Designing a minibinder against a tail assembly chaperone

The target is a tail assembly chaperone, or possibly one domain of it: MPDDKTLEDKHPIRPGEAAAQATDYLGFMSSQVYNLGDGEAWELPNPQLMPPDMKRRYLEHLRFMSEDLDTEEKTDPITKEVRTVQKWPLRKGGTLIVDEELLCIALMGTNAVADREAYLKDGTLPEVYAKFLKAGFAPGQINTTWQVMAKQLEDRRRADSKSS

The starting design is an 80-residue minibinder: NDDDEEENAEFNSLISEHFLLRRIRRLRASRSDDDDDDDDDDDDDDAFEAAHDRFSSRLSSFLPTYERRLRERERRRERQ

Computed backbone of the complex, before any changes:
């Protein structure tokens, strides 16, 4: 049974561990395991190896971030040129939208739409995400880890293509 | 099998565009703290809007294809 060793074969990181350690570890090619405390862990797969259900939640997050962002007009005070740009910070219908936090809610939750709506309504977090934060991790760590994973995997594929 | 490779390549492209949009947004936030806030904000806004439009277009093309492939996978499992 090939699937019974995956989490135990990875080195879980603790809050505050250096990104250099995480970058140098070959386990980042397929996934990173985060230690949530009390014997619990959560596994972030390489984005290119994402399971279908997680991929669906991620894609729904992307759809949400791509639609109906609030805009504003900027006028150059000298030239009087008017441009329509998206508001900063990002908003939808006046509600603040934080990409890195909503990304974690999608990845660590079970239903992307319902979990997002609960969070936006009253700050309710998916259980895994709440534990992730309680353990001391920050939402931005997911994006950083993913960028490293994606680059390493792409570099490996490019090298393999040359040697064939 | 070739469809799986194309799906993965397009998905990876969407991920890359998502990272690009986040980087551009961070640059916009960083520049709003600068004392030289002349036309630099306009360049960042143009870059963000272009990246956002590309991302939205690619996502709109990818999602129906991905959903169709998921339904086909579901049908194959039901026939077994």
């Amino acid at each position: 049974m090939p699937d019974d060793k995956t989490l135990e074969d990875k080195h879980p990181i603790r809050p505050g561990e250096a990104a250099a350690q995480a970058t140098d570890y070959l386990g980042f090619m397929s996934s990173q395991v985060y230690n949530l405390g009390d014997g619990e862990a959560w596994e972030l797969p390489n984005p290119q190896l994402m399971p279908p259900d997680m991929k669906r939640r991620y894609l729904e997050h992307l759809r949400f971030m791509s639609e109906d962002l609030d805009t504003e007009e900027k006028t150059d005070p000298i030239t009087k040129e008017v441009r329509t740009v998206q508001k900063w910070p990002l908003r939808k219908g006046g509600t603040l939208i934080v990409d890195e936090e909503l990304l974690c809610i999608a990845l660590m939750g079970t239903n992307a739409v319902a979990d997002r709506e609960a969070y936006l309504k009253d700050g309710t977090l998916p259980e895994v995400y709440a534990k992730f934060l309680k353990a001391g991790f920050a939402p931005g760590q997911i994006n950083t880890t993913w960028q490293v994973m994606a680059k390493q995997l792409e570099d490996r594929r490019r090298a393999d293509s040359k040697s064939s | 099998n070739d469809d799986d490779e194309e799906e993965n390549a397009e998905f990876n492209s969407l991920i890359s565009e998502h990272f690009l949009l986040r980087r551009i947004r961070r640059l916009r936030a960083s520049r709003s703290d600068d004392d030289d806030d002349d036309d630099d904000d306009d360049d960042d806004d143009d870059a963000f809007e272009a990246a956002h439009d590309r991302f939205s277009s690619r996502l709109s093309s990818f999602l129906p294809t991905y959903e169709r492939r998921l339904r086909e996978r579901e049908r194959r499992r039901e026939r077994q």

The binder lays two helices across a largely helical site. There the target offers nonpolar and aromatic side chains (P47, M50, Y58, L59, L62, W88, W146) mixed with polar and charged ones (Q48, K55, R56, S66, Q86, D99, N143). All structures and binding effects described here come from computation, and none is a laboratory measurement. Each mutant is compared with the template, meaning the best design so far, and every substitution is in the binder.

What does A29V do in the binder's first helix? Predicted binding is about the same. Alanine rests against the target's W88, and so does valine, with no new partner to show for its extra carbons. Elsewhere, binder F48 leaves target Q86, while binder D42 moves away from the like charge of target D76. The template keeps alanine.

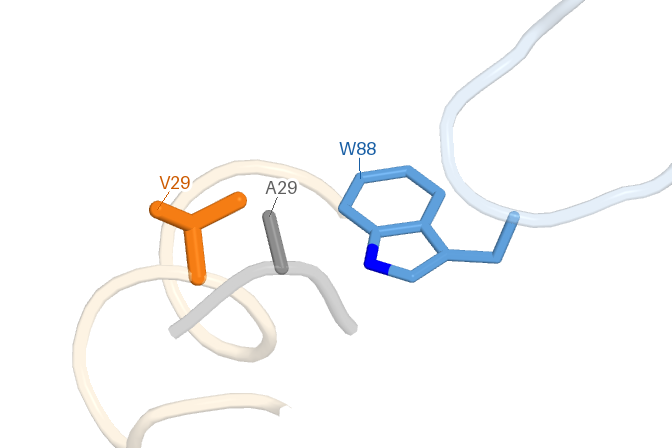
A29V beside target W88, with the old side chain in gray, the new one in orange and target residues in blue. Dashes in these pictures mark polar contacts in a single prediction; some don't hold up in repeat predictions, and the text doesn't count them.

What about L14Y, in the same helix? Predicted affinity falls. The leucine only grazes the target's L59, and with tyrosine the complex cannot be modelled reliably. A larger ring with a polar tip may be hard to accommodate here, though there are no trustworthy contacts to confirm that. Leucine stays.

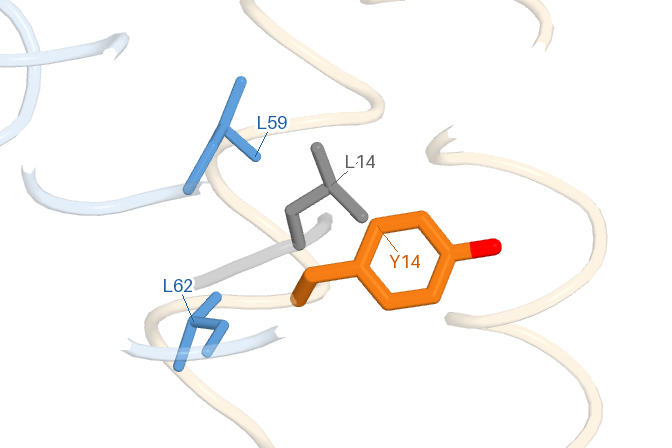
L14Y with target L59 and L62.

What happens with F11T, one turn earlier? Predicted affinity is essentially unchanged. Phenylalanine lies against the target's M50, K55, Y58 and L59, whereas the small, polar threonine reaches only K55. Binder H18 also loses its hold on target Y58, and binder F19 leaves target Q147. The contacts do not explain why these losses cost so little. The template retains F11.

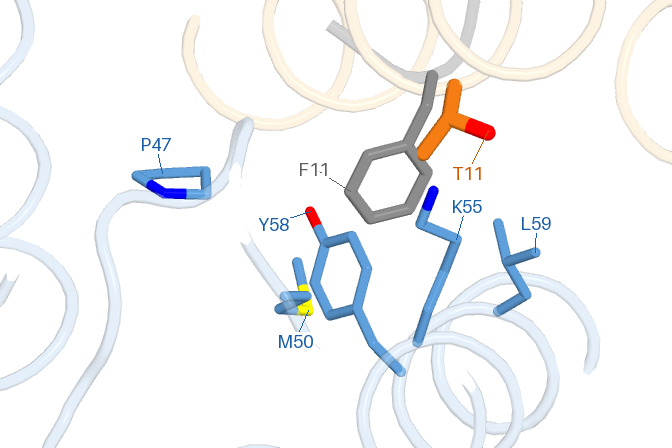
F11T among target P47, M50, K55, Y58 and L59.

Does D39Q, in a loop of the binder, make a difference? Predicted binding stays about level. The substitution removes a negative charge, but neither side chain makes steady contact with the target, which is probably why it matters so little. It is not kept.

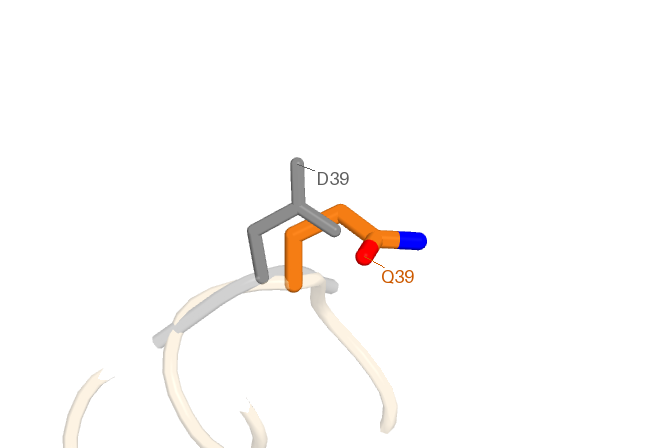
D39Q, with the old binder laid onto the new pose and no target residue near enough to draw.

How does F11L fare? It is computed to be unfavorable. Leucine is nonpolar like phenylalanine but lacks the flat ring that meets target M50, K55, Y58 and L59. No dependable pose emerges, so we cannot say which of these contacts survive. Phenylalanine remains.

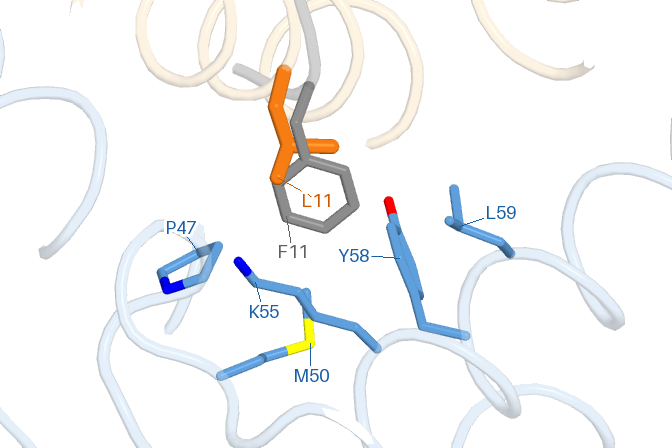
F11L with target P47, M50, K55, Y58 and L59.

What follows from R22K, in the first helix? The predicted effect is roughly neutral. Arginine forms a salt bridge with the target's D99 and leans on N143. Lysine keeps the salt bridge and hydrogen-bonds to N143, although binder H18 loses its own bond to D99. Either positive side chain seems able to partner this aspartate, and the template stays with arginine.

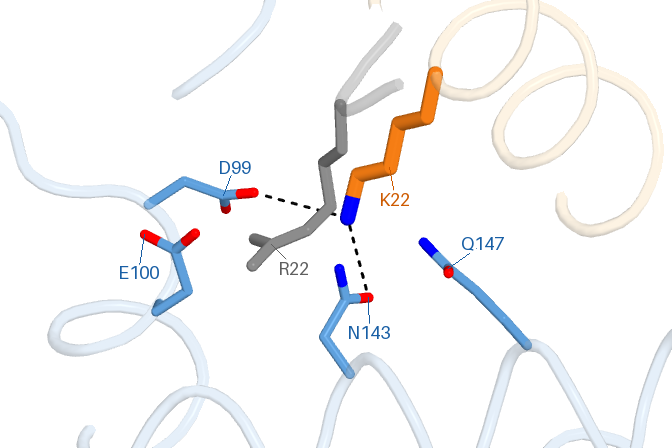
R22K near target D99, E100, N143 and Q147.

What of N8Q, near the start of that helix? Predicted affinity rises. Asparagine hardly reaches the target's K55. Glutamine, with the same amide on a chain one carbon longer, hydrogen-bonds to K55 and to the backbone of target P47, and lies against Q48. An amide can both donate and accept hydrogen bonds, and the added length probably brings it within range of these partners. This mutant becomes the template.

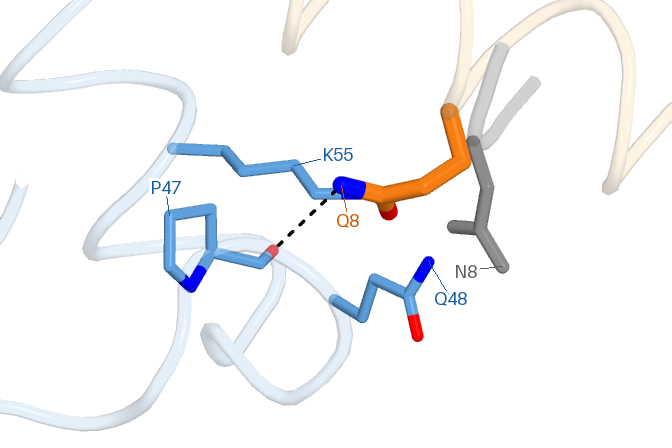
N8Q with target P47, Q48 and K55.

With Q8 in place, what does H18L do? Predicted binding is much weaker. Histidine, midway along the first helix, hydrogen-bonds to the target's Y58 and D99 while resting on L62. Leucine can make no side-chain hydrogen bonds and would put a purely nonpolar group beside a carboxylate. That mismatch is a plausible cause, but the mutant's placement is too uncertain to check it. Histidine stays.

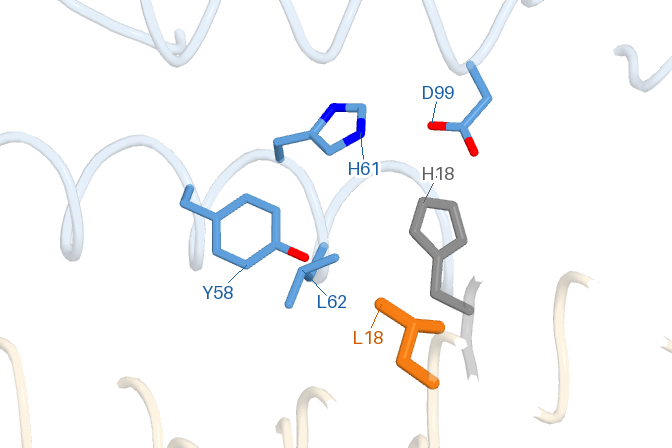
H18L among target Y58, H61, L62 and D99.

And H18Y at the same position? It is predicted to impair binding. Tyrosine still touches target L62 and bonds to D99, which it also lies against, but its other hydrogen bond goes to H61 instead of Y58. Binder H52 gains a bond to the backbone of target S66. These contacts give no obvious reason for the decline, though the leucine and tyrosine results together suggest a preference for histidine's compact polar ring. It is retained.

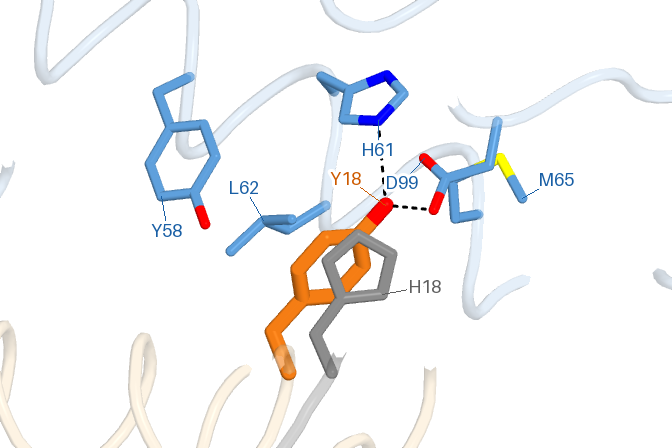
H18Y with target Y58, H61, L62, M65 and D99.

Moving to the second helix, what is the effect of H52N? Predicted affinity falls. In the current template, histidine sits against the target's S66. Asparagine gives up that contact and only brushes Q86, so it may be too short to engage either residue properly. The substitution is dropped.

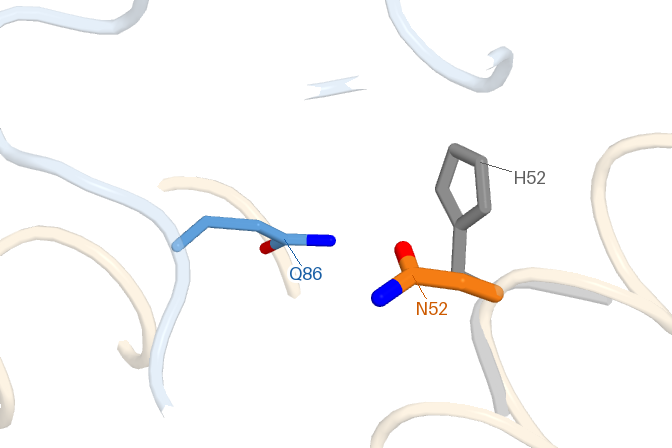
H52N near target Q86, with the old binder laid onto the new pose.

What does F11L do now that the template carries Q8? Predicted binding is weaker, as before. This time the contacts can be read: leucine keeps target K55 and L59 but loses M50 and Y58. Binder R28 picks up target W88, apparently without making up the difference. Leucine may cover this patch less well than the ring does, and F11 stays.

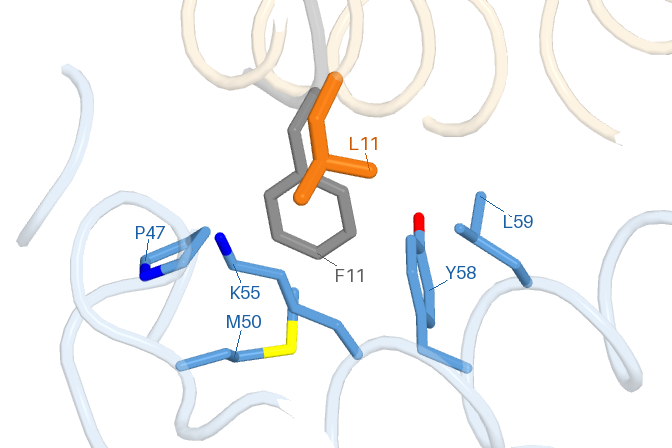
F11L in the Q8 template, with target P47, M50, K55, Y58 and L59.

What about F11R? It is computed to be strongly unfavorable, and the binder has no reliable placement. Arginine would bring a positive charge to the largely nonpolar patch that phenylalanine covers, close to the target's K55 and R56. Charge repulsion and the cost of burying a charge are reasonable guesses at the cause. The template is unchanged.

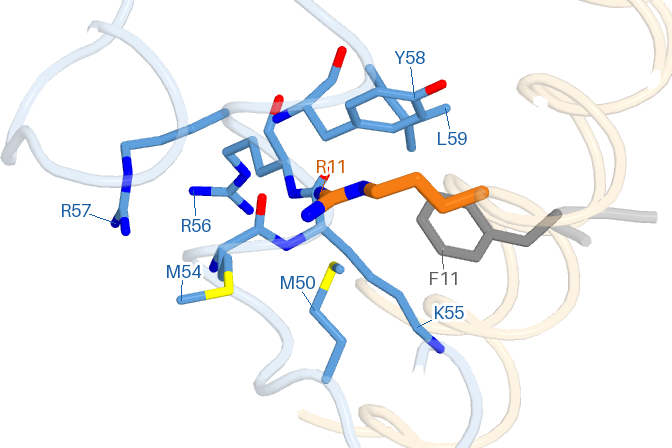
F11R laid onto the earlier design's pose, with target M50, K55, R56, Y58 and L59 among the residues drawn.

How does the target respond to F11A? Predicted affinity falls. Of phenylalanine's partners, alanine keeps only K55, and the binder shifts. Binder N12 and S16 gain hydrogen bonds to target K55 and Q48, respectively, and binder I15 trades target P47 for K55. Binder H18 loses its bonds to target Y58 and D99. Removing the ring thus seems to reseat the first helix, and the mutant is set aside.

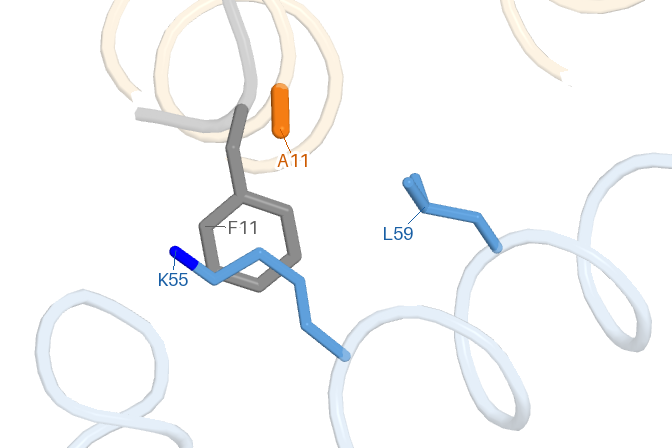
F11A with target K55 and L59, the old binder laid onto the new pose.

And what of F11I? It is predicted to impair binding. Isoleucine touches target K55 but leaves M50, Y58 and L59. Lost coverage is a tempting explanation, yet threonine lost the same contacts in the starting design with little predicted effect, so it cannot be the whole story. Phenylalanine is kept.

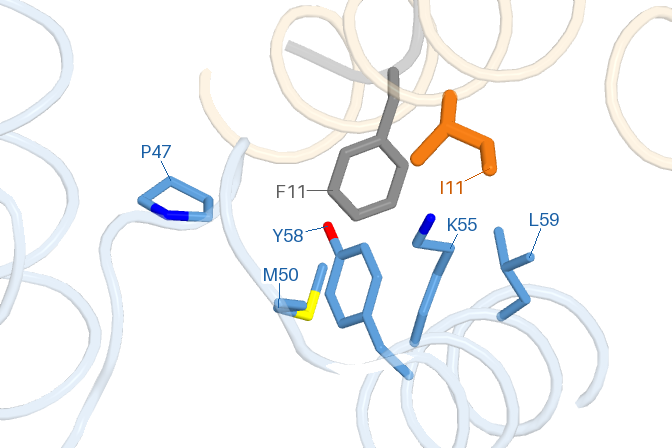
F11I among target P47, M50, K55, Y58 and L59.

What happens with L59A, in the binder's second helix? Predicted binding is weaker. The binder's leucine nestles against the target's L62 and R63, while alanine only skims S66. Binder L14 gains a contact with target L62, but a methyl group probably leaves too much of this surface uncovered. The template keeps leucine.

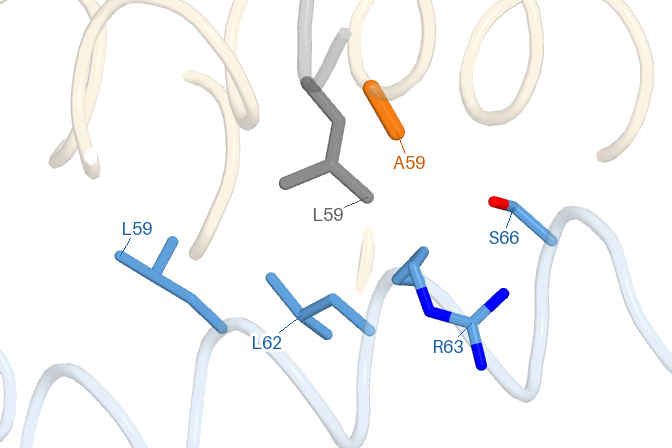
Binder L59A with target L59, L62, R63 and S66.

Back in the first helix, how does A29F fare? It is computed to be unfavorable. Phenylalanine meets the target's W88 just as alanine does, and binder Y66 gains a contact with target R56. Nothing in these contacts accounts for the decline. Since valine was about neutral, there may be room for a small side chain but less for a ring. Alanine stays.

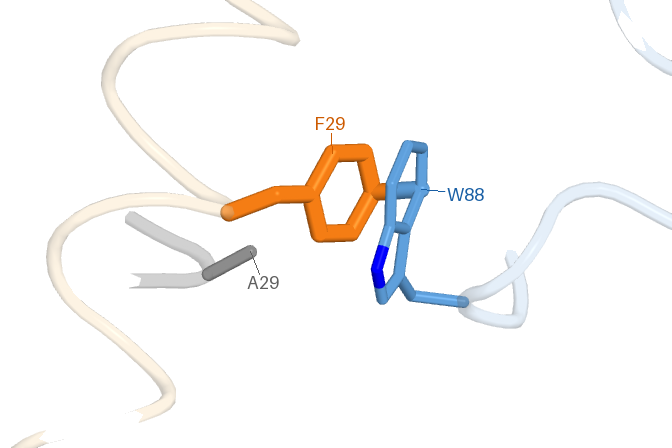
A29F beside target W88.

What does H52Q do in the second helix? Predicted affinity rises sharply. Where histidine rested on the target's S66, glutamine hydrogen-bonds to Q86. Asparagine has the same amide but scarcely reached Q86, which suggests that length matters.

The first helix adjusts too. Binder I15, H18 and R22 gain contacts with target A150, M65 and W88, respectively. Meanwhile H18 loses its bond to target Y58, R22 leaves target E100, and binder R25 leaves target L90. The predicted gain may therefore reflect this wider rearrangement as well as the new bond. This mutant becomes the template.

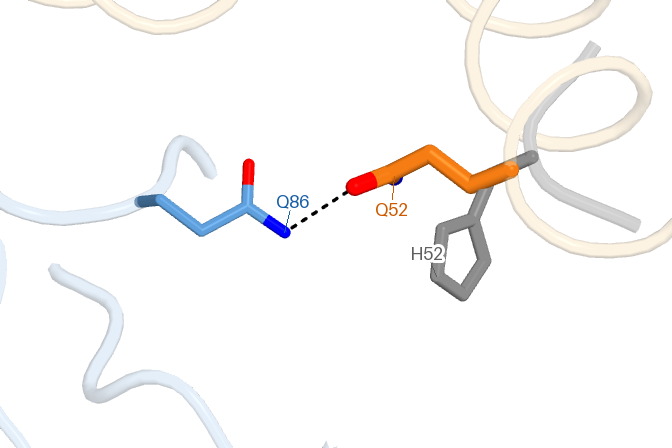
H52Q with target Q86, the old binder laid onto the new pose.

With Q8 and Q52 in place, what comes of F11Y? Predicted binding is about the same. Tyrosine keeps target K55, Y58 and L59, exchanges M50 for P47, and hydrogen-bonds to the P47 backbone. The pose shifts: binder Q8 moves its backbone bond from target P47 to Q48 and no longer lies against Q48, which binder N12 and I15 now do, while I15 leaves target W146. Gains and losses appear to cancel, and the template keeps phenylalanine.

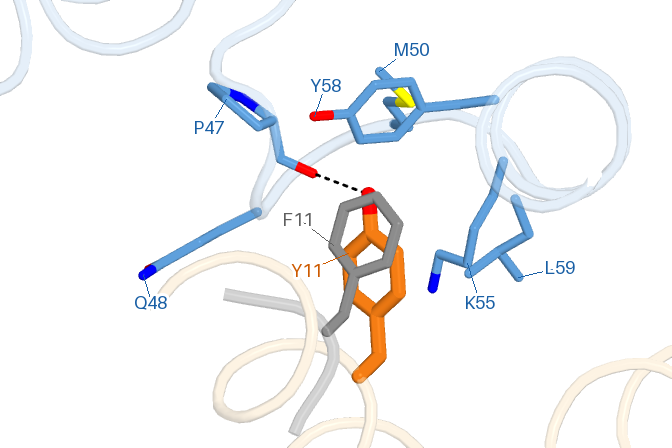
F11Y among target P47, Q48, M50, K55, Y58 and L59.

The best design overall carries N8Q and H52Q. Its interface is modelled with confidence, and its predicted binding is much stronger than that of the starting design.

Its sequence is: NDDDEEEQAEFNSLISEHFLLRRIRRLRASRSDDDDDDDDDDDDDDAFEAAQDRFSSRLSSFLPTYERRLRERERRRERQ

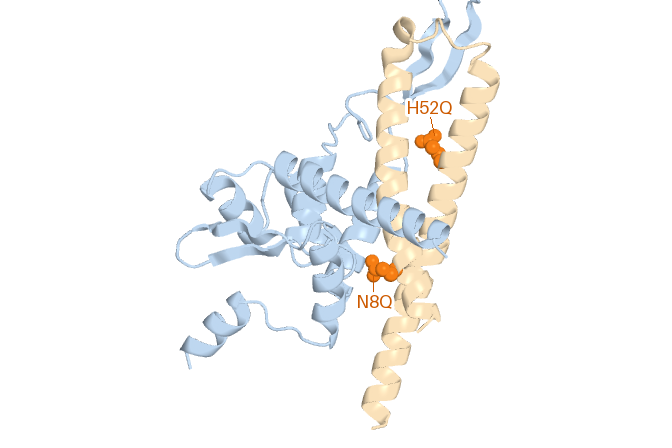
The final complex, with the target in pale blue, the binder in pale orange and the side chains that differ from the start as orange spheres.

So what does this target want from a binder? The predictions favor glutamine at binder positions 8 and 52, where a long amide side chain reaches the target's K55 and P47 backbone in one case and Q86 in the other. They favor histidine at 18, between target L62 and D99, a positive side chain at 22 to pair with D99, and leucine over alanine at 59, against target L62. At 11, phenylalanine or tyrosine suits the patch around target K55, Y58 and L59, with threonine an unexplained neutral case. Binder I15 and F19 also lie against target W146, and binder F55, F62, L63 and Y66 line the second helix's contact face, but these positions are untested.

The predictions count most strongly against arginine at binder position 11 and leucine at 18. They also disfavor leucine, isoleucine or alanine at 11, tyrosine at 14 or 18, asparagine at 52, and phenylalanine at 29, where a small side chain beside target W88 appears to be enough.